The target is an N-formylglutamate amidohydrolase from the Bacillaceae, an enzyme of histidine breakdown. The site considered here spans helices, strands and loops, and mixes exposed hydrophobic side chains with many charged ones.

Target sequence: MNFNLWEKTFIEESFQGNQEGFHYIEGDLPILLSAPHSVTQQRNGKEKQGEFLTGPMVMHLQRQLNCHAIFKTKNLMDDANYNPKSTYRNFIKKIVNEHSINFLLDLHIMAPSRPYNIDLGTGRGKNIRHSQGPKIVNHIQKTLLAQGIHDVLIDHIFTAGYPHTVSADVSKSCNIFCLQIEMNWKLLENPSDSLYFKKILTALEIIIHYLASMEDYI

Starting design, a 64-residue minibinder: MTLRDLYYAKKLRKIGATEKEIKVALPIINIMWYTNPGSPDSDDDAESFQKAAQKLLDAVAASK

A model of the two together, with the target as the first chain:
């Protein structure tokens, strides 16, 4: 997989049929992966660069595991993780109900200057709406560590507590487990040569299988 | 060429930068990425970096 080549499509906004500004790919697992910042966004009248590789990662994991995937494909002068009204989040709520999705993982990037590797945003517990929510988050943290990704914090800075984040909005409206995964850019740069990029992908695959296995027994 | 290079080369071309100007600007923007930390109290990492990068883009545009 050439992830940098896939990212060019997101940077150039060259997807066919992107009038709604996002693509959805149906899967058969009760898990949705989301990349609301996969392209350039606009927040409070200011353009913000896309969170590179989040779109390609969601596409890749969907192809490998057949989970559901949604990602932004065009800047419509919007921010799906910030604006009070969002066609992206409304579409997520629709498919969550139609496909009985129980888990949402929302992929994001934080700046390389941050002195830790991953921030797991649970909305200080409010967004992880599952009877085993805290135990699932701890298992996710341990899975990342087992793959060699250290300094995984929970609700440190990027909590996803703001009501119009994907995680907060969808968890409240649909009563499902939503987790924002904020990844330090230093882990992702140079994906062809980066050992950490492969470790993150492996960890996410293990996490998705884990979440799918919980649904099979409930 | 990094993904950030691709993104900012696109923006520079839109404002009329020559390829020579882009070659000079991209290393400066790359340094800005690593020297402009996100706010310790905010979940908006792009603001400080993009504000600094935008000043460079504005200077290039003004030179036209």
């Amino acid at each position: 997989m050439n992830f940098n080549l896939w990212e060019k499509t997101f940077i150039e906004e060259s997807f066919q049929g992107n009038q709604e500004g996002f693509h959805y790919i149906e899967g058969d697992l009760p898990i949705l992966l989301s990349a609301p910042h996969s392209v350039t966004q606009q927040r409070n009248g200011k353009e913000k660069q896309g969170e590179f590789l989040t779109g390609p990662m969601v596409m890749h994991l969907q192809r490998q595991l057949n989970c559901h995937a949604i990602f932004k494909t065009k800047n419509l002068m919007d921010d799906a993780n910030y604006n009070p009204k969002s066609t992206y989040r409304n579409f997520i709520k629709k498919i969550v109900n139609e496909h009985s999705i129980n888990f949402l993982l929302d992929l994001h990037i934080m700046a390389p200057s941050r002195p830790y590797n991953i921030d797991l945003g649970t909305g200080r517990g409010k967004n992880i709406r599952h009877s085993q929510g805290p135990k699932i988050v701890n298992h996710i943290q341990k899975t990342l560590l087992a793959q060699g990704i250290h300094d995984v914090l929970i609700d440190h800075i990027f909590t996803a507590g703001y009501p119009h984040t994907v995680s907060a909005d969808v968890s409240k409206s649909c009563n499902i487990f939503c987790l924002q995964i904020e990844m330090n850019w230093k882990l992702l740069e140079n994906p062809s040569d980066s050992l950490y990029f492969k470790k993150i992908l492996t960890a996410l695959e293990i996490i998705i299988h884990y979440l799918a296995s919980m649904e099979d027994y409930i | 060429m990094t993904l950030r290079d691709l993104y900012y080369a696109k923006k520079l071309r839109k404002i009329g930068a020559t390829e020579k100007e882009i070659k000079v600007a991209l290393p400066i923007i790359n340094i800005m990425w690593y020297t402009n930390p996100g706010s310790p109290d905010s979940d908006d990492d792009a603001e400080s970096f993009q504000k600094a990068a935008q000043k460079l883009l504005d200077a290039v545009a003004a030179s036209k």

Every structure and binding outcome described here was computed, and none was measured. Each candidate was made from the best design so far and compared with it.

The first candidate changed leucine 6 to tyrosine in the binder's first helix, and was predicted to bind better. The starting design could not be placed reliably on the target, whereas Tyr6 lay against the target's Lys8, Ile11 and Glu12 and formed a hydrogen bond with Glu12. A broad ring tipped with a hydroxyl probably suited this partly greasy, partly charged surface. The mutation was kept.

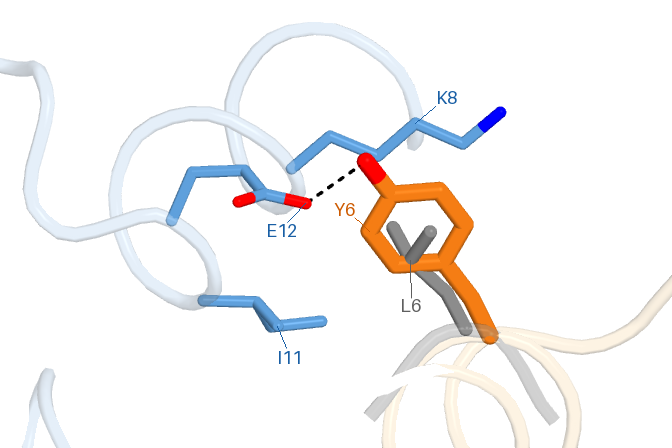
Leucine 6 to tyrosine, with the old side chain in gray, the new one in orange and the target's Lys8, Ile11 and Glu12 in blue. Each close-up shows one of several predicted models, with close polar atoms joined by dashes; some don't hold up in repeat predictions, and the text doesn't count them.

Changing tyrosine 7 to histidine was predicted to be tolerated, leaving binding about the same. In the first helix, Tyr7 had rested on the target's Ile11, Gln49 and Phe52. The smaller histidine ring lost Gln49 but still reached the two hydrophobic residues, which may have been enough. With nothing gained, tyrosine stayed.

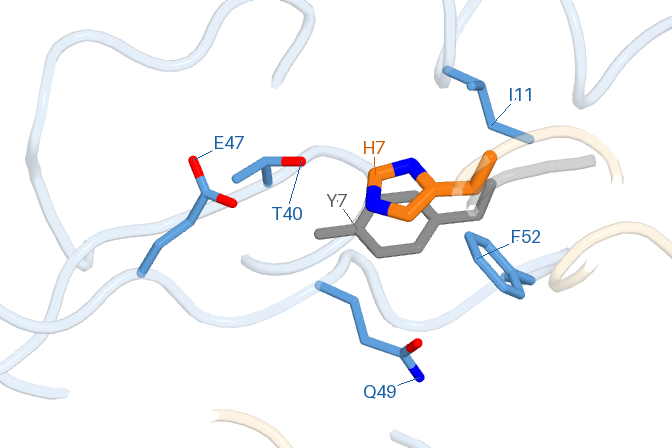
Tyrosine 7 to histidine, beside the target's Ile11, Gln49 and Phe52.

A candidate carrying tyrosine 8 to valine was predicted to bind worse. Tyr8, also in the first helix, had only grazed the target's Gln49, yet with valine the binder had no dependable placement. So light a contact does not explain the result, and the mutation was dropped.

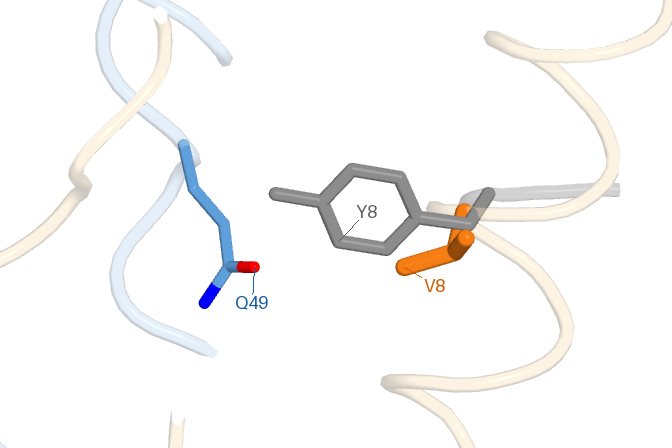
Tyrosine 8 to valine, near the target's Gln49.

The mutation of lysine 11 to aspartate was predicted to be severely damaging. Lys11 had reached from the first helix to form a salt bridge with the target's Glu47, and the variant gave no trustworthy model of the complex. Putting a negative charge opposite a glutamate likely turned attraction into repulsion. Lysine was retained.

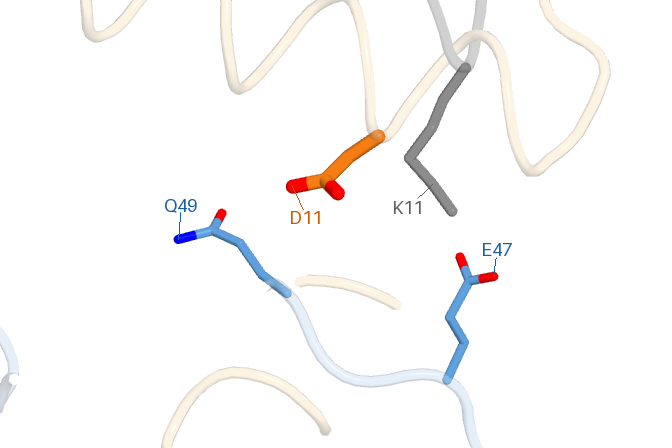
Lysine 11 to aspartate, laid onto the earlier design's pose, with the target's Glu47 and Gln49.

One candidate combined tyrosine 7 to serine, aspartate 43 to tryptophan and glutamine 50 to tyrosine, and it was predicted to bind worse. Beforehand, the binder's Tyr7 had covered the target's Ile11, Gln49 and Phe52, its loop residue Asp43 had touched the target's Phe158, and Gln50 in its third helix had leaned on the target's Lys48. Afterwards the binder's position was uncertain. Losing the ring at position 7 or adding bulk at the other two could each have hurt, but the effects could not be separated. None of the three was kept.

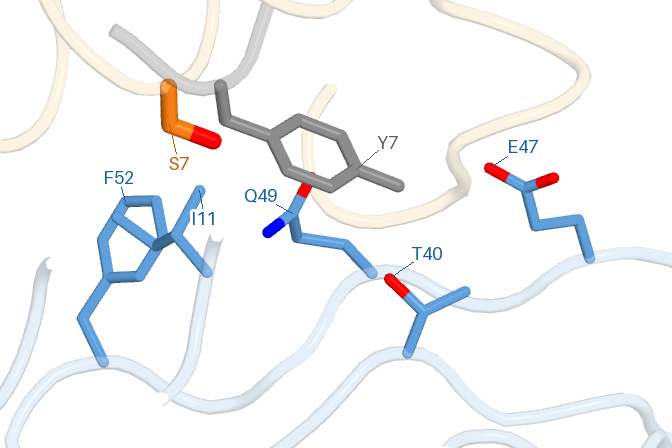
Tyrosine 7 to serine, with the target's Ile11, Gln49 and Phe52.

With arginine 4 changed to leucine, the design was predicted to bind better. Arg4, in the first helix, had merely brushed the target's Phe52 and Trp185, while leucine settled against Phe52. A compact hydrocarbon side chain was probably a better partner for that ring than a long, charged one. Hydrogen bonds also appeared from the binder's Tyr8 to the target's Gln49, and from the backbone of the binder's Asn36 to the target's Ser113. Leu4 was carried forward with Tyr6.

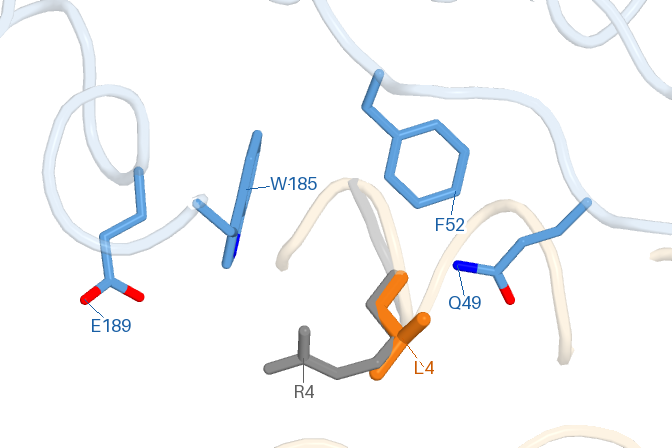
Arginine 4 to leucine, with the target's Gln49, Phe52, Trp185 and Glu189.

Mutating glycine 38 to glutamate was predicted to be strongly advantageous. In the loop between the binder's second and third helices, glycine had made only glancing contact with the target's Ser113 and Arg114. Glutamate lay along Arg114, where its opposite charge may have helped, although no salt bridge was modelled. The binder's Asp43 also gained contact with the target's Ile157, and its Asp45 gained a backbone hydrogen bond to the target's Lys48. Against that, Asp45 came near the like-charged Glu182 of the target, and the binder's Gln50 lost its packing with the target's Gln49. The benefit may therefore have involved the loop as a whole. This became the best design so far.

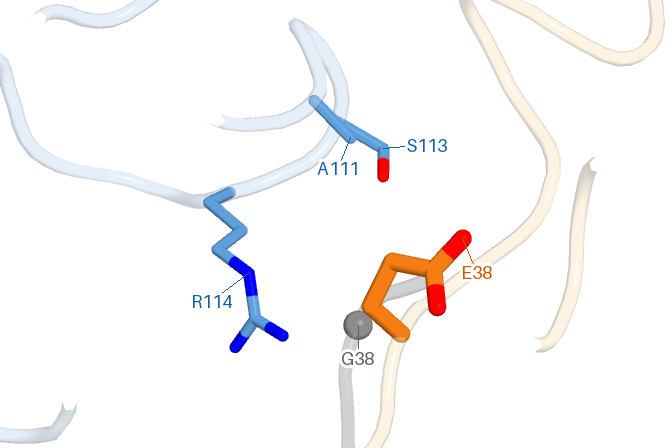
Glycine 38 to glutamate, beside the target's Ala111, Ser113 and Arg114.

At the same position, glutamate 38 to phenylalanine gave a candidate predicted to bind far worse. The ring sat on the target's Ser113 instead of Arg114, and the binder's Asp45 lost its backbone hydrogen bond to the target's Lys48. Neither relief of the repulsion near the target's Glu182 nor a new salt bridge from the binder's Glu47 to the target's Lys46 made up the difference. A bulky hydrophobic group seemed ill suited to this polar spot, and Glu38 remained.

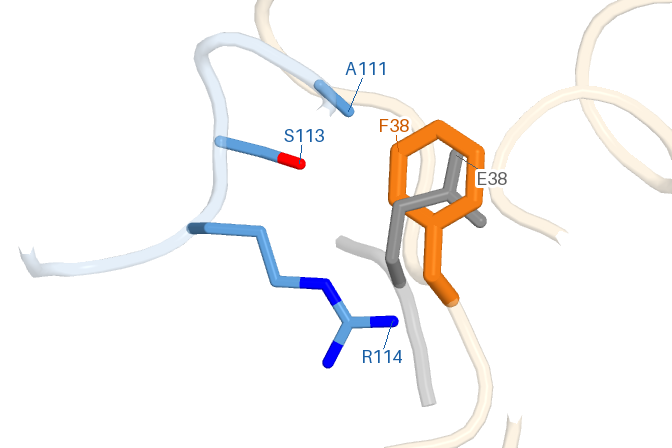
Glutamate 38 to phenylalanine, beside the target's Ala111, Ser113 and Arg114.

Trimming leucine 3 to alanine was predicted to be tolerated. Leu3, early in the first helix, had touched the target's Asn4, Glu7, Phe52 and Leu53, and alanine kept only Glu7 and Phe52. Elsewhere, the binder's Tyr7 switched its hydrogen bond from the target's Thr40 to Glu47, and its Tyr34 let go of the target's Trp185. Its Asp45 and Ala46 met the target's Arg114 and Gln49, respectively. Gains and losses may have cancelled, and the mutation was not adopted from this candidate.

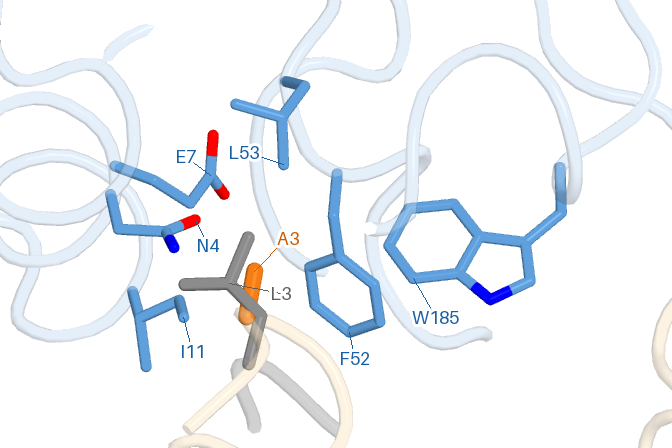
Leucine 3 to alanine, with the target's Asn4, Glu7, Phe52 and Leu53.

Asparagine 36 to leucine left predicted binding essentially unchanged. Either residue at this loop position formed a hydrogen bond to the target's Ser113 through its backbone, which probably explains why the side chain mattered little. Asparagine stayed.

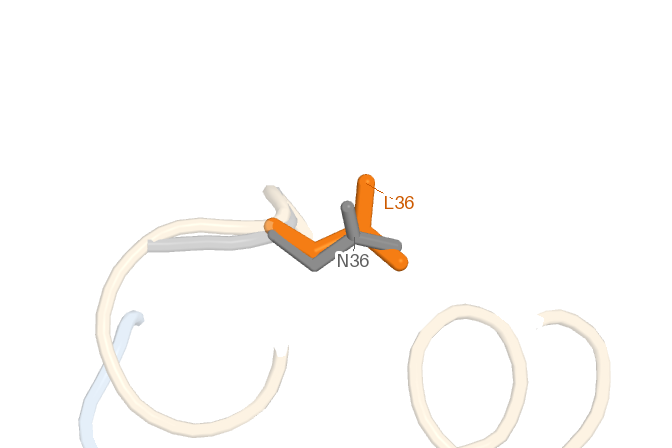
Asparagine 36 to leucine, with no target residue near enough to be drawn.

When tyrosine 8 was changed to leucine, the candidate was predicted to bind far worse. By now Tyr8 had a hydrogen bond to the target's Gln49, which a leucine side chain cannot make, and no convincing bound arrangement emerged. Valine had also been damaging before that bond appeared, so the size or shape of the ring may have mattered along with its hydroxyl. Tyr8 was retained.

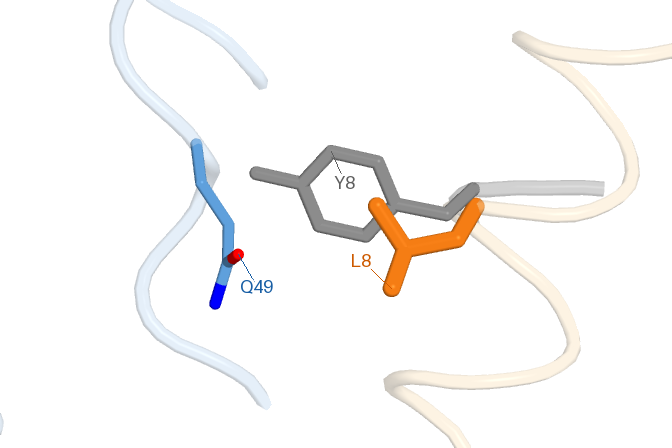
Tyrosine 8 to leucine, near the target's Gln49.

Shortening leucine 4 to alanine was predicted to be highly damaging. Alanine scarcely reached the target's Phe52, on which leucine had rested. The binder's Trp33 also lost the target's Ala111, its Tyr34 lost the target's Trp185, and the target's Lys46 gained both a salt bridge with the binder's Glu47 and a like-charged neighbour in the binder's Lys51. Taken with the arginine result, this suggested that position 4 needed a hydrophobic side chain large enough to cover Phe52. Leucine was kept.

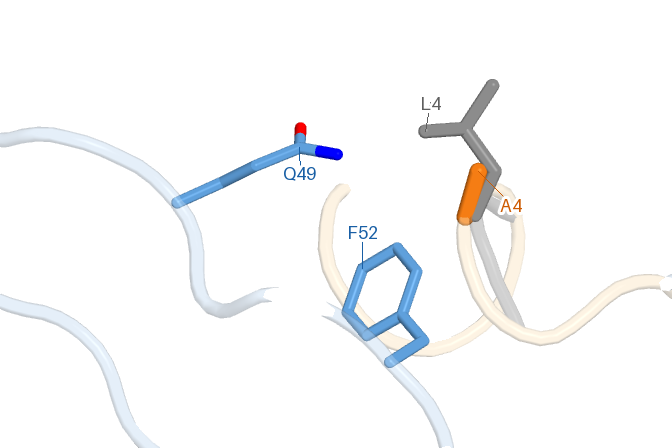
Leucine 4 to alanine, with the target's Gln49 and Phe52.

The candidate with tryptophan 33 changed to isoleucine was predicted to bind much worse. From the second helix, Trp33 had spanned the target's Ala111, Pro112 and Trp185, whereas isoleucine reached only Pro112. Other contacts shifted too: the binder's Phe49 met the target's Gln49 and Pro112, while its Tyr7 and Asp45 lost hydrogen bonds. The wide indole ring probably bridged a surface that a smaller, branched side chain could not, and tryptophan stayed.

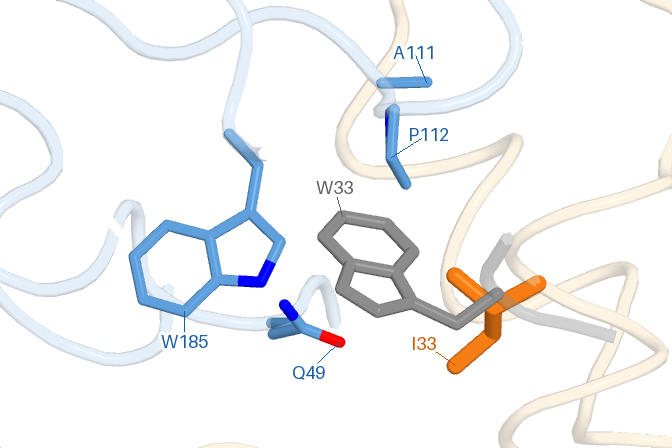
Tryptophan 33 to isoleucine, with the target's Ala111, Pro112 and Trp185.

Leucine 3 to alanine, glutamate 38 to glycine and serine 42 to glutamate were made together, and the result was predicted to bind better. Ala3 again kept only the target's Glu7 and Phe52, and Gly38 traded packing on the target's Arg114 for faint contact with Ala111, Ser113 and Arg114. In the same binder loop, Ser42 had made a backbone hydrogen bond to Arg114. Glu42 instead nestled against the target's Phe158, Thr159 and Tyr162, with hydrogen bonds to Thr159 and to the backbone of Thr159 and Ala160. Among other shifts, the binder's Asp43 gained a salt bridge with the target's Arg43, and its Tyr34 moved from the target's Trp185 to Lys186.

Ala3 alone had been neutral and glycine had earlier fared far worse than glutamate at position 38, so Glu42 is a plausible contributor, its carboxylate being a good hydrogen bond acceptor. It was never tested alone, however, so the gain belongs to the combination. All three mutations were carried forward.

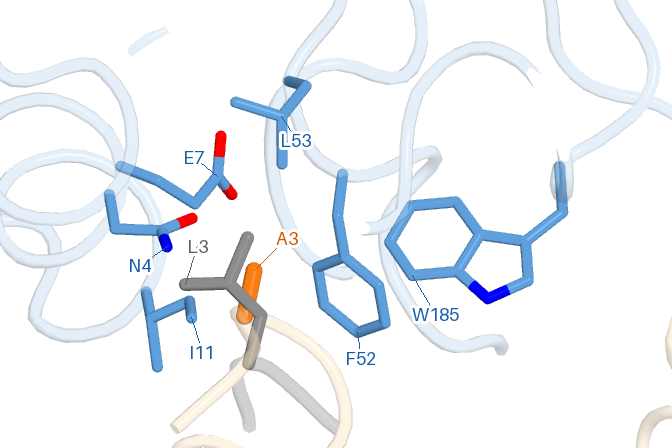
Leucine 3 to alanine in the combined candidate, with the target's Asn4, Glu7, Phe52 and Leu53.

Changing glutamine 50 to arginine was predicted to be damaging. Gln50, in the third helix, had lain against the target's Lys48 and Gln49 and formed hydrogen bonds to the backbone of the target's Glu47 and Gln49. Arginine kept the packing but lost those bonds. The binder's Tyr6 and Ala46 also lost packing contacts, although its Tyr34 regained the target's Trp185. A neutral amide, able both to donate and to accept hydrogen bonds, probably fitted this strand better, and Gln50 was retained.

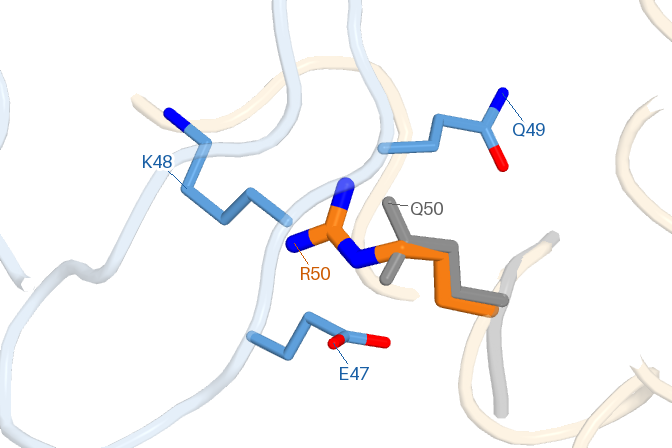
Glutamine 50 to arginine, beside the target's Glu47, Lys48 and Gln49.

The best design overall carried leucine 3 to alanine, arginine 4 to leucine, leucine 6 to tyrosine and serine 42 to glutamate, with position 38 back at its original glycine. It was predicted to bind far better than the start, and its interface was modelled with confidence.

Final sequence: MTALDYYYAKKLRKIGATEKEIKVALPIINIMWYTNPGSPDEDDDAESFQKAAQKLLDAVAASK

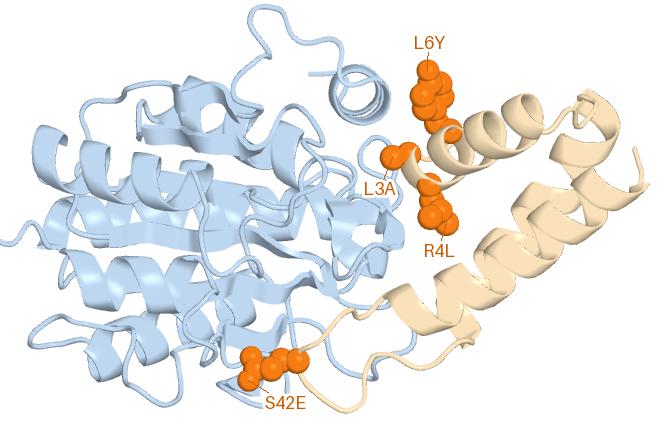
The whole final complex, with the target in pale blue, the binder in pale orange and the side chains that differ from the start as orange spheres.

Against this target, the predictions favor a first helix that covers the target's Ile11 and Phe52 and pairs with the polar residues around them. On the binder, that means leucine at position 4, tyrosines at 6 and 8, a ring at 7, and lysine at 11 facing the target's Glu47. They also favor tryptophan at binder position 33, across the target's Ala111, Pro112 and Trp185, and glutamine at 50 to bond with the target's strand backbone. In the binder's loop they favor acidic side chains, either Glu38 against the target's Arg114 or, in the company of Ala3 and Gly38, Glu42 against the target's Thr159 and its neighbours. Binder positions 3 and 36 allowed some variation. The changes to avoid, as modelled, are shrinking positions 4 or 33, an aliphatic residue at 8, a negative charge at 11, phenylalanine at 38 and arginine at 50.